Client: Which surface of the target does my binder cover?

Consultant: The target is a GreA/GreB family elongation factor from Alcanivoracaceae. Your 70-residue minibinder lies, mainly through its fourth helix, across a hydrophobic patch of strands, loops and a short stretch of helix, bordered by acidic side chains. Every structure and binding verdict here comes from computation, not experiment.

Client: Here is the target: MVRKYAVRNPCCFPPGPGEISAVLGKLEALNHADGEPRASVGTIVRMEDLLSGEQGFFQLVWPDDAAPEQDRLSILSPLGAALLGARCGDEVTVTLFGCRCDFRVLALREARPPEDSAVPS

And my starting binder: SEAAEREYDRFIAEMTALAREVARNPSDEGMNRLRREARRRWRKLSEPVRERFSSFNAKIVAIYRLLAEQ

The two are predicted to dock like this:
Amino acid sequence: MVRKYAVRNPCCFPPGPGEISAVLGKLEALNHADGEPRASVGTIVRMEDLLSGEQGFFQLVWPDDAAPEQDRLSILSPLGAALLGARCGDEVTVTLFGCRCDFRVLALREARPPEDSAVPS
Amino acid sequence: SEAAEREYDRFIAEMTALAREVARNPSDEGMNRLRREARRRWRKLSEPVRERFSSFNAKIVAIYRLLAEQ
């Protein structure tokens, strides 16, 4: 049973087939992208809430590495999926519990080498 | 520090509870009240919390905790 994995990733919401397909399509497009930098797995995205003006940042990660309280969002989560592929200056909209939230991407930063391929010592 | 992390976590728990009330009867007025209350409470947090963490991030974490309850 994988109950521990579900508990370890409490903010990995079960995405529907449409959400999964959209994320897979973005990942494929990012594999062959050129031009301006776009948010991909490992990218730290700084953004602004367009209504409140508050700013924050999250690193986009694979679902198994999600830890929102440590500023890591799964690319399958609502906001993470919306940020995937975004460019600096883009406006991103997500609907969270029936309310639309609009954010502007302010900056993209590549994080230090990802730990996803590392074996814990 | 551990004290700052506990203060931040308590704030997130409070915001999750407020977000839960908004989710029961969604409205622009309820959401705006949540935003104002979150800002008001954030400004009262200790300086180590406000310097290390982001109110934007705390709001997102609170929302994600609420969604995980569904």
């Amino acid at each position: 049973m994988v109950r521990k994995y579900a508990v370890r990733n409490p903010c990995c919401f079960p995405p529907g087939p449409g959400e999964i397909s959209a994320v897979l399509g973005k990942l494929e497009a990012l594999n062959h992208a050129d031009g301006e930098p776009r948010a991909s797995v490992g990218t730290i995205v700084r953004m602004e809430d367009l209504l409140s003006g508050e700013q924050g940042f999250f690193q986009l990660v694979w679902p198994d590495d999600a830890a929102p309280e440590q500023d890591r969002l799964s690319i399958l989560s609502p906001l993470g999926a919306a940020l995937l592929g975004a460019r600096c200056g883009d406006e991103v909209t997500v609907t969270l519990f029936g309310c639309r939230c609009d954010f502007r991407v302010l900056a993209l930063r590549e994080a230090r080498p990802p730990e996803d391929s590392a074996v814990p010592s | 520090s551990e004290a700052a992390e506990r203060e931040y976590d308590r704030f997130i728990a409070e915001m999750t509870a407020l977000a839960r009330e908004v989710a029961r009867n969604p409205s622009d007025e309820g959401m705006n009240r949540l935003r104002r209350e979150a800002r008001r409470r954030w400004r009262k947090l200790s300086e180590p919390v406000r310097e290390r963490f982001s109110s934007f991030n705390a709001k997102i974490v609170a929302i994600y905790r609420l969604l995980a309850e569904q």

Each mutant is built on and compared with the incumbent, the best design so far. Is predicted binding lower or higher after the binder edit S55P?

Consultant: Much lower. Binder S55, at the start of helix 4, hydrogen-bonds to target E54. Proline has no hydroxyl for that bond, and the mutant has no reliable placement on the target.

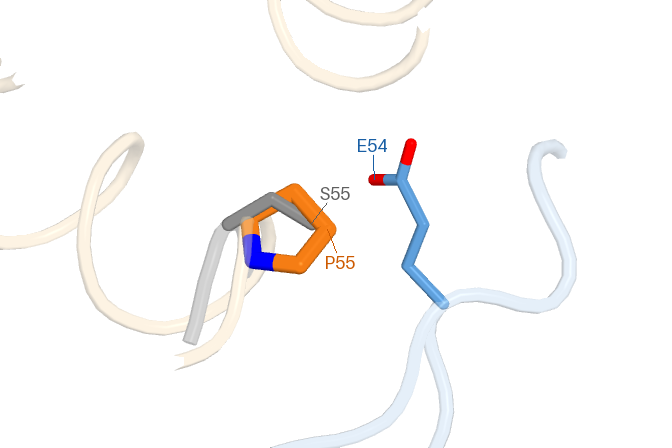
S55P beside target E54, with the old side chain gray, the new one orange and the target's residues blue. Throughout, dashed lines are the polar contacts of just the one model drawn; a bond that most other predictions lack is treated as absent in the text.

Client: Would ordering S55A give me a better binder?

Consultant: No, a far worse one is predicted, with no dependable pose. Alanine suits helices but also lacks the hydroxyl, suggesting that the bond to target E54 matters in this background.

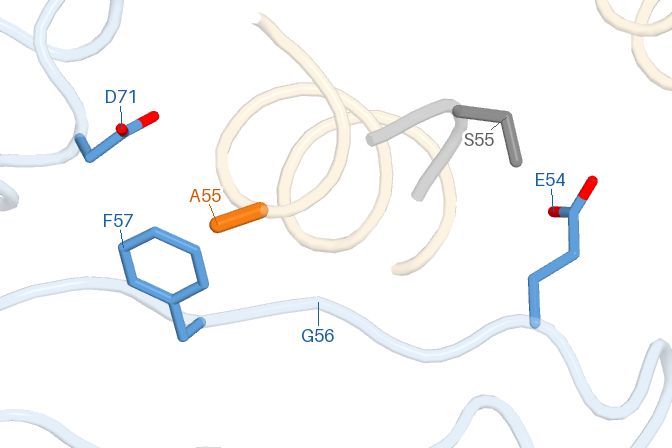
S55A laid onto the incumbent's pose, near target E54, G56, F57 and D71.

Client: Tell me what N57D does to affinity.

Consultant: It sharply lowers predicted affinity. Binder N57 rests against target F58 and hydrogen-bonds to D71 and the F57 backbone. Aspartate loses the amide donor and brings negative charge near D71, which may be why no convincing complex forms.

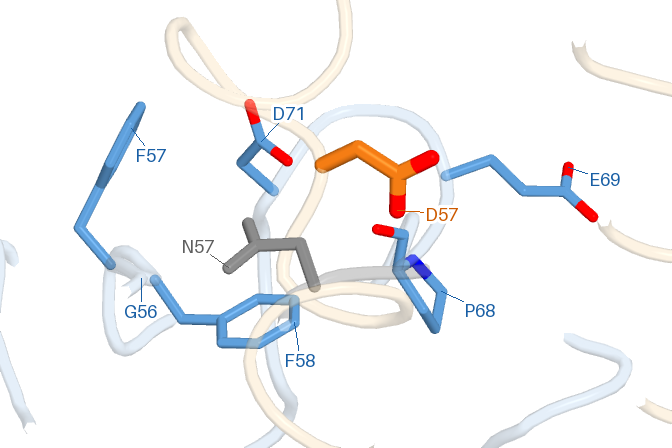
N57D overlaid on the incumbent's pose, near target F57, F58 and D71.

Client: Does K59F weaken binding?

Consultant: Yes, severely in the prediction. Binder K59 forms salt bridges with target D49 and E54. Phenylalanine cannot pair with those acids, and with this edit alone the binder's position becomes uncertain.

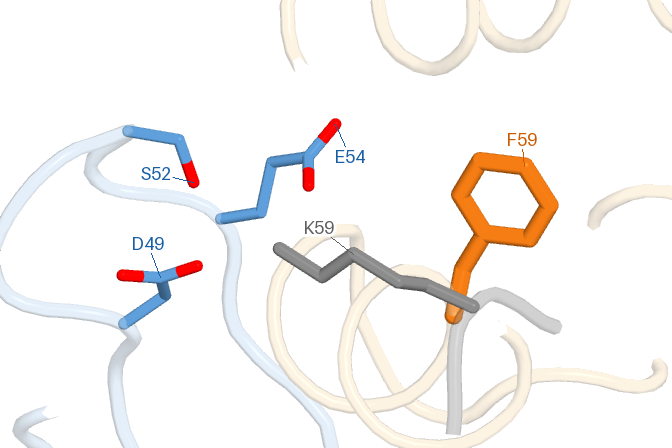
K59F superimposed on the incumbent's pose, beside target D49, S52 and E54.

Client: Is binding lower or higher after F56N/N57Y/I60W/L67R?

Consultant: Far lower, as modelled, with no trustworthy pose. Binder F56 covers the target's strands around M47, F58 and F103, beside the hydrogen bonds of binder N57. Binder I60 meets target F58 and L79, and binder L67 meets target F13. With polarity and bulk changing together, no single edit can be blamed.

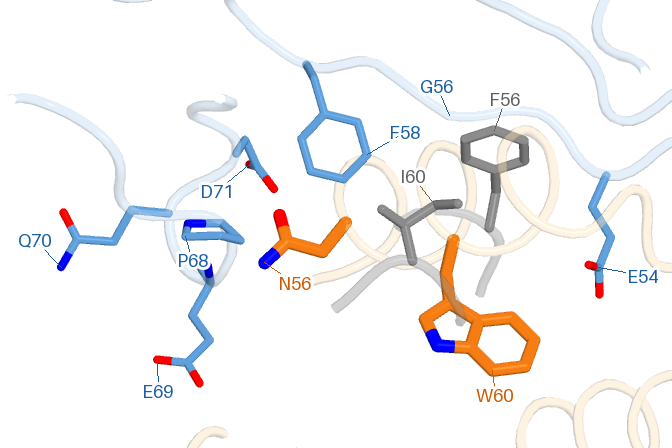
F56N/I60W laid onto the incumbent's pose, near target E54, G56, F58 and P68.

Client: Would P26M give me a better binder?

Consultant: No, it is predicted to be much worse, without a clear docking position. Binder P26 only grazes target F97, so contacts hardly explain this. Perhaps proline's rigidity shapes its loop.

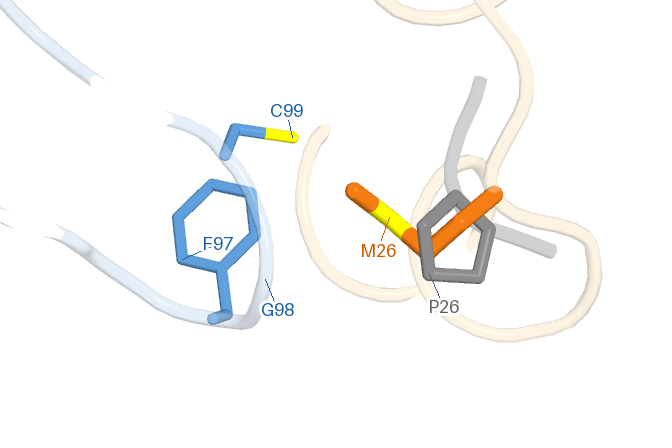
P26M overlaid on the incumbent's pose, beside target F97, G98 and C99.

Client: What does L66V do to affinity?

Consultant: It greatly raises predicted affinity, making this mutant the incumbent. On binder helix 4, valine touches target F97 as leucine does, and binder P26 now settles against that ring too. The shorter side chain may let F97 nestle closer.

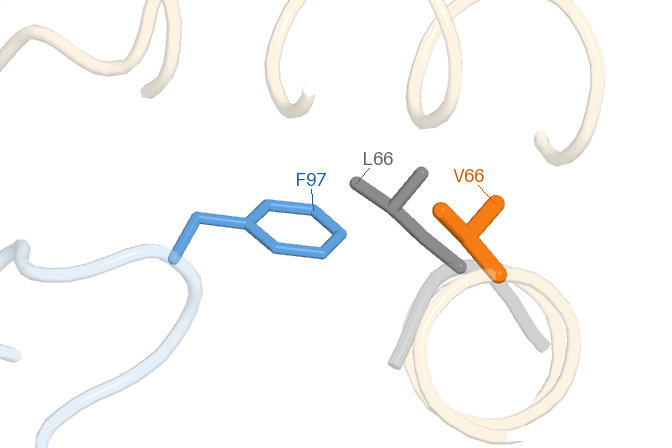
L66V beside target F97.

Client: With V66 kept, does A19L/S27E/R35E/F56H weaken binding?

Consultant: Yes, modelled binding falls steeply, leaving no reliable pose. In the incumbent, binder A19 touches target F97, binder S27 skims target C99, and binder R35 pairs with target D49. Reversing that charge could repel D49, and histidine is more polar than binder F56, but these effects are not separated.

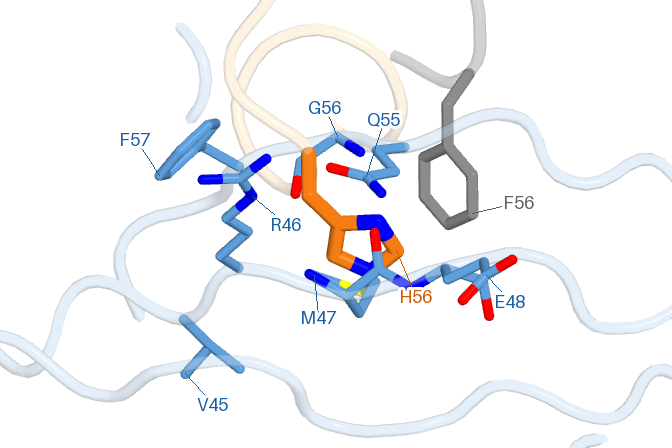
F56H superimposed on the incumbent's pose, near target M47, Q55, G56 and F57.

Client: Is binding lower or higher after R35H?

Consultant: Much lower by prediction, and the placement is unresolved. Binder R35, on helix 2, lies against target L51 while bridging to D49. Histidine is shorter and mostly neutral, though lost charge and an awkward ring cannot be told apart here.

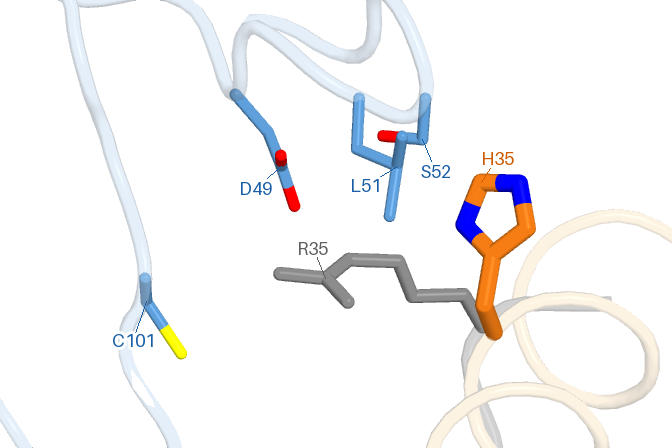
R35H laid onto the incumbent's pose, near target D49, L51, S52 and C101.

Client: Would ordering F53T/S55P/K59F/V61I improve on what I have?

Consultant: Yes, it is predicted to bind better and becomes the incumbent. Binder I61 keeps valine's contacts with target P68 and E69 and also reaches F58. Binder P55 rests on target E54 without the hydrogen bond, F59 gives up the salt bridges, and position 53 has no steady target contact either way. Elsewhere, binder Y8 bonds to the target's E69 backbone and binder M31 gains target L96 and F97, while binder V22 leaves F97.

S55P and K59F each do badly alone in the starting design, so context evidently matters. Fuller hydrophobic packing may compensate, but no edit can take sole credit.

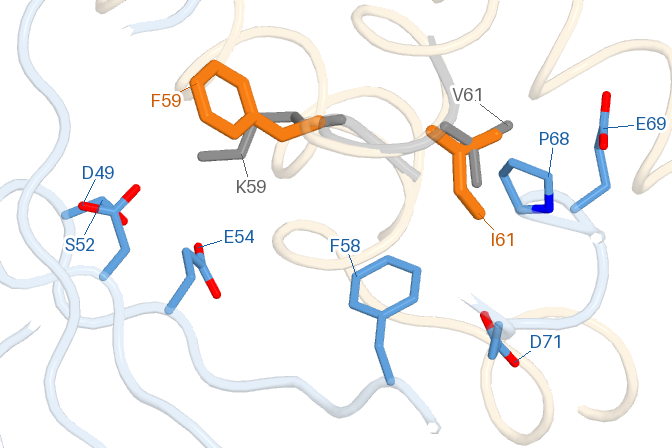
V61I/K59F among target D49, E54, F58, P68 and E69.

Client: Carrying those four forward, what does Y64H do to affinity?

Consultant: It leaves predicted affinity about unchanged. Like binder Y64, histidine contacts target P68 and L73 and hydrogen-bonds to the L79 backbone, though it loses F13, S77 and P78. The retained bond, with new packing of binder I60 on target F103, may be enough.

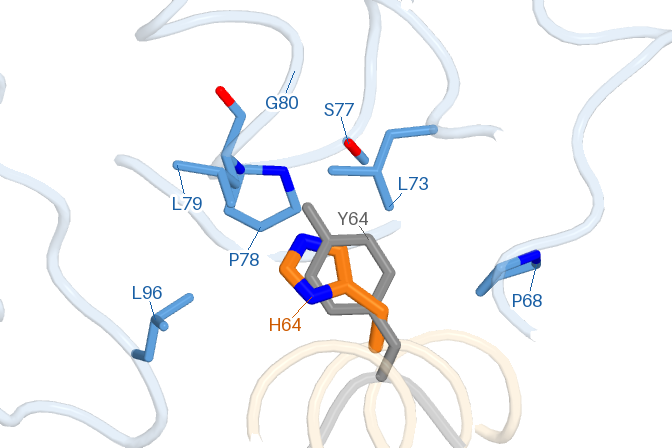
Y64H among target P68, L73, S77, P78 and L79.

Client: Does L67E weaken binding?

Consultant: No, computed binding looks unaffected. Glutamate keeps leucine's contacts with target F13 and F97, while binder R52 gains bonds to target E69 and D71. Near the end of helix 4, the charge can probably stay in water.

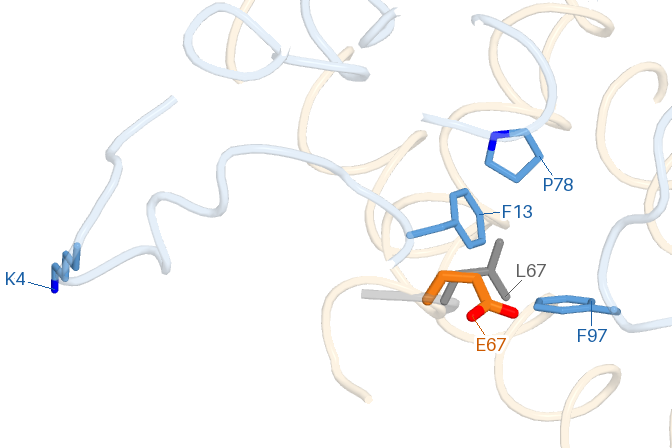
L67E near target K4, F13, P78 and F97.

Client: Is binding lower or higher after L67M?

Consultant: Neither; the prediction is essentially the same. Methionine retains target F13 and F97 and adds P78, so an extra contact need not bring a gain. The incumbent keeps leucine.

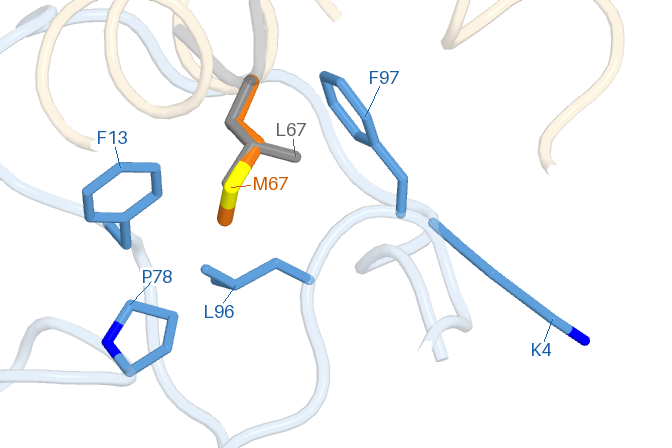
L67M near target F13, P78, L96 and F97.

Client: Would R35A give me a better binder?

Consultant: No, an equivalent one is expected. Alanine loses target D49 and L51 and merely brushes S52, and binder S54 loses its bond to the target's Q55 backbone. Arginine thus looks dispensable in this incumbent. The R35H result may reflect histidine's shape or the earlier background.

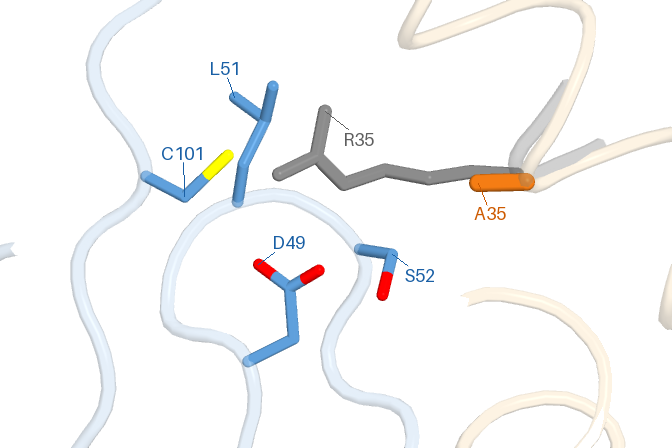
R35A near target D49, L51, S52 and C101.

Client: Tell me what A19Y/R35I/R39Y/R65H does to affinity.

Consultant: It drastically lowers predicted affinity, and no credible pose emerges. The edits remove the arginines that pair with target D49, E54 and E69, and put a large ring where binder A19 meets target F97. Cumulative charge loss or crowding could be responsible.

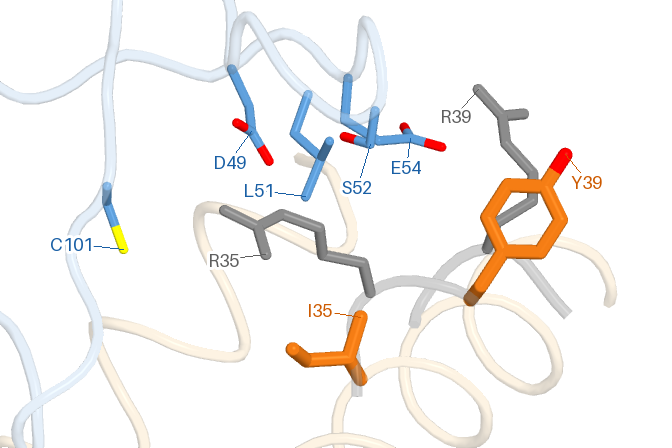
R35I/R39Y overlaid on the incumbent's pose, near target D49, L51 and E54.

Client: Does A23G/F56V/I60V/R65K weaken binding?

Consultant: No, modelled binding holds about level. Binder V56 keeps target E54, Q55 and G56 but loses phenylalanine's reach to M47, D49, F58 and F103, and binder G23 scarcely meets target F97. Binder V60 still contacts target F58 and L79, and binder K65 preserves the salt bridge to target E69. New packing of binder F59 against target C101 may offset some loss.

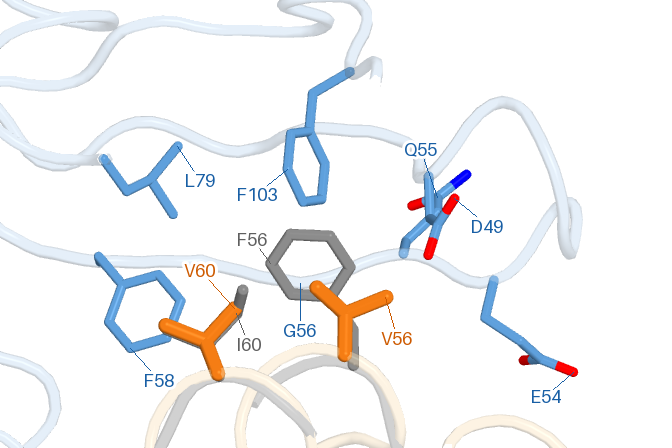
F56V/I60V among target E54, G56, F58, L79 and F103.

Client: Is binding lower or higher after A19Q/N32Q/I63L/Q70R?

Consultant: Neither; it is predicted to be much the same. Binder Q32 gains a hydrogen bond to the target's L51 backbone, while binder L63 keeps isoleucine's contacts with target L96 and F97. Binder Q19 and M31 lose their hold on that ring, and position 70 still has no steady partner. Gains and losses may cancel.

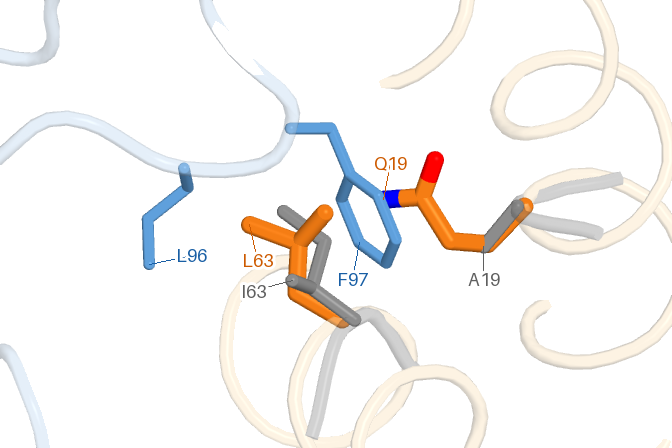
I63L/A19Q near target L96 and F97.

Client: Which design ranks highest overall?

Consultant: The one carrying F53T/S55P/K59F/V61I/L66V, predicted to bind far better than the start, with a confidently modelled interface: SEAAEREYDRFIAEMTALAREVARNPSDEGMNRLRREARRRWRKLSEPVRERTSPFNAFIIAIYRVLAEQ

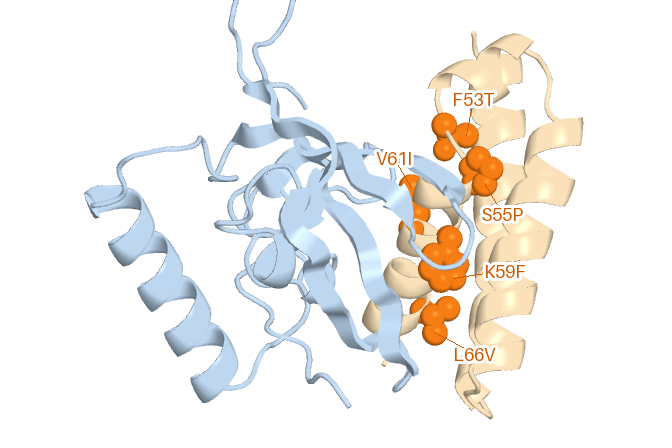
The final complex, target pale blue and binder pale orange, with side chains that differ from the start as orange spheres.

Client: What does this target want from a binder?

Consultant: The predictions favor a hydrophobic face on helix 4. Binder F56, I60 and I61 gather around target F58, while binder A19, A23, P26, M31, I63 and V66 surround target F97. Compact valine at 66 is the only edit shown to help by itself. Valines at 56 and 60 pass in combination, and 67 accepts methionine or glutamate.

For polar contacts, they favor binder N57 against target D71 and the F57 backbone, a hydrogen-bonding ring at binder 64 facing the target's L79 backbone, and some positive charge, as at binder 39 and 65, along the acidic border.

They argue against aspartate at binder 57, methionine at 26, histidine at 35, and the combinations that make 56 polar or strip several arginines. Binder positions 55 and 59 depend on context, so judge edits there together with the rest of the sequence.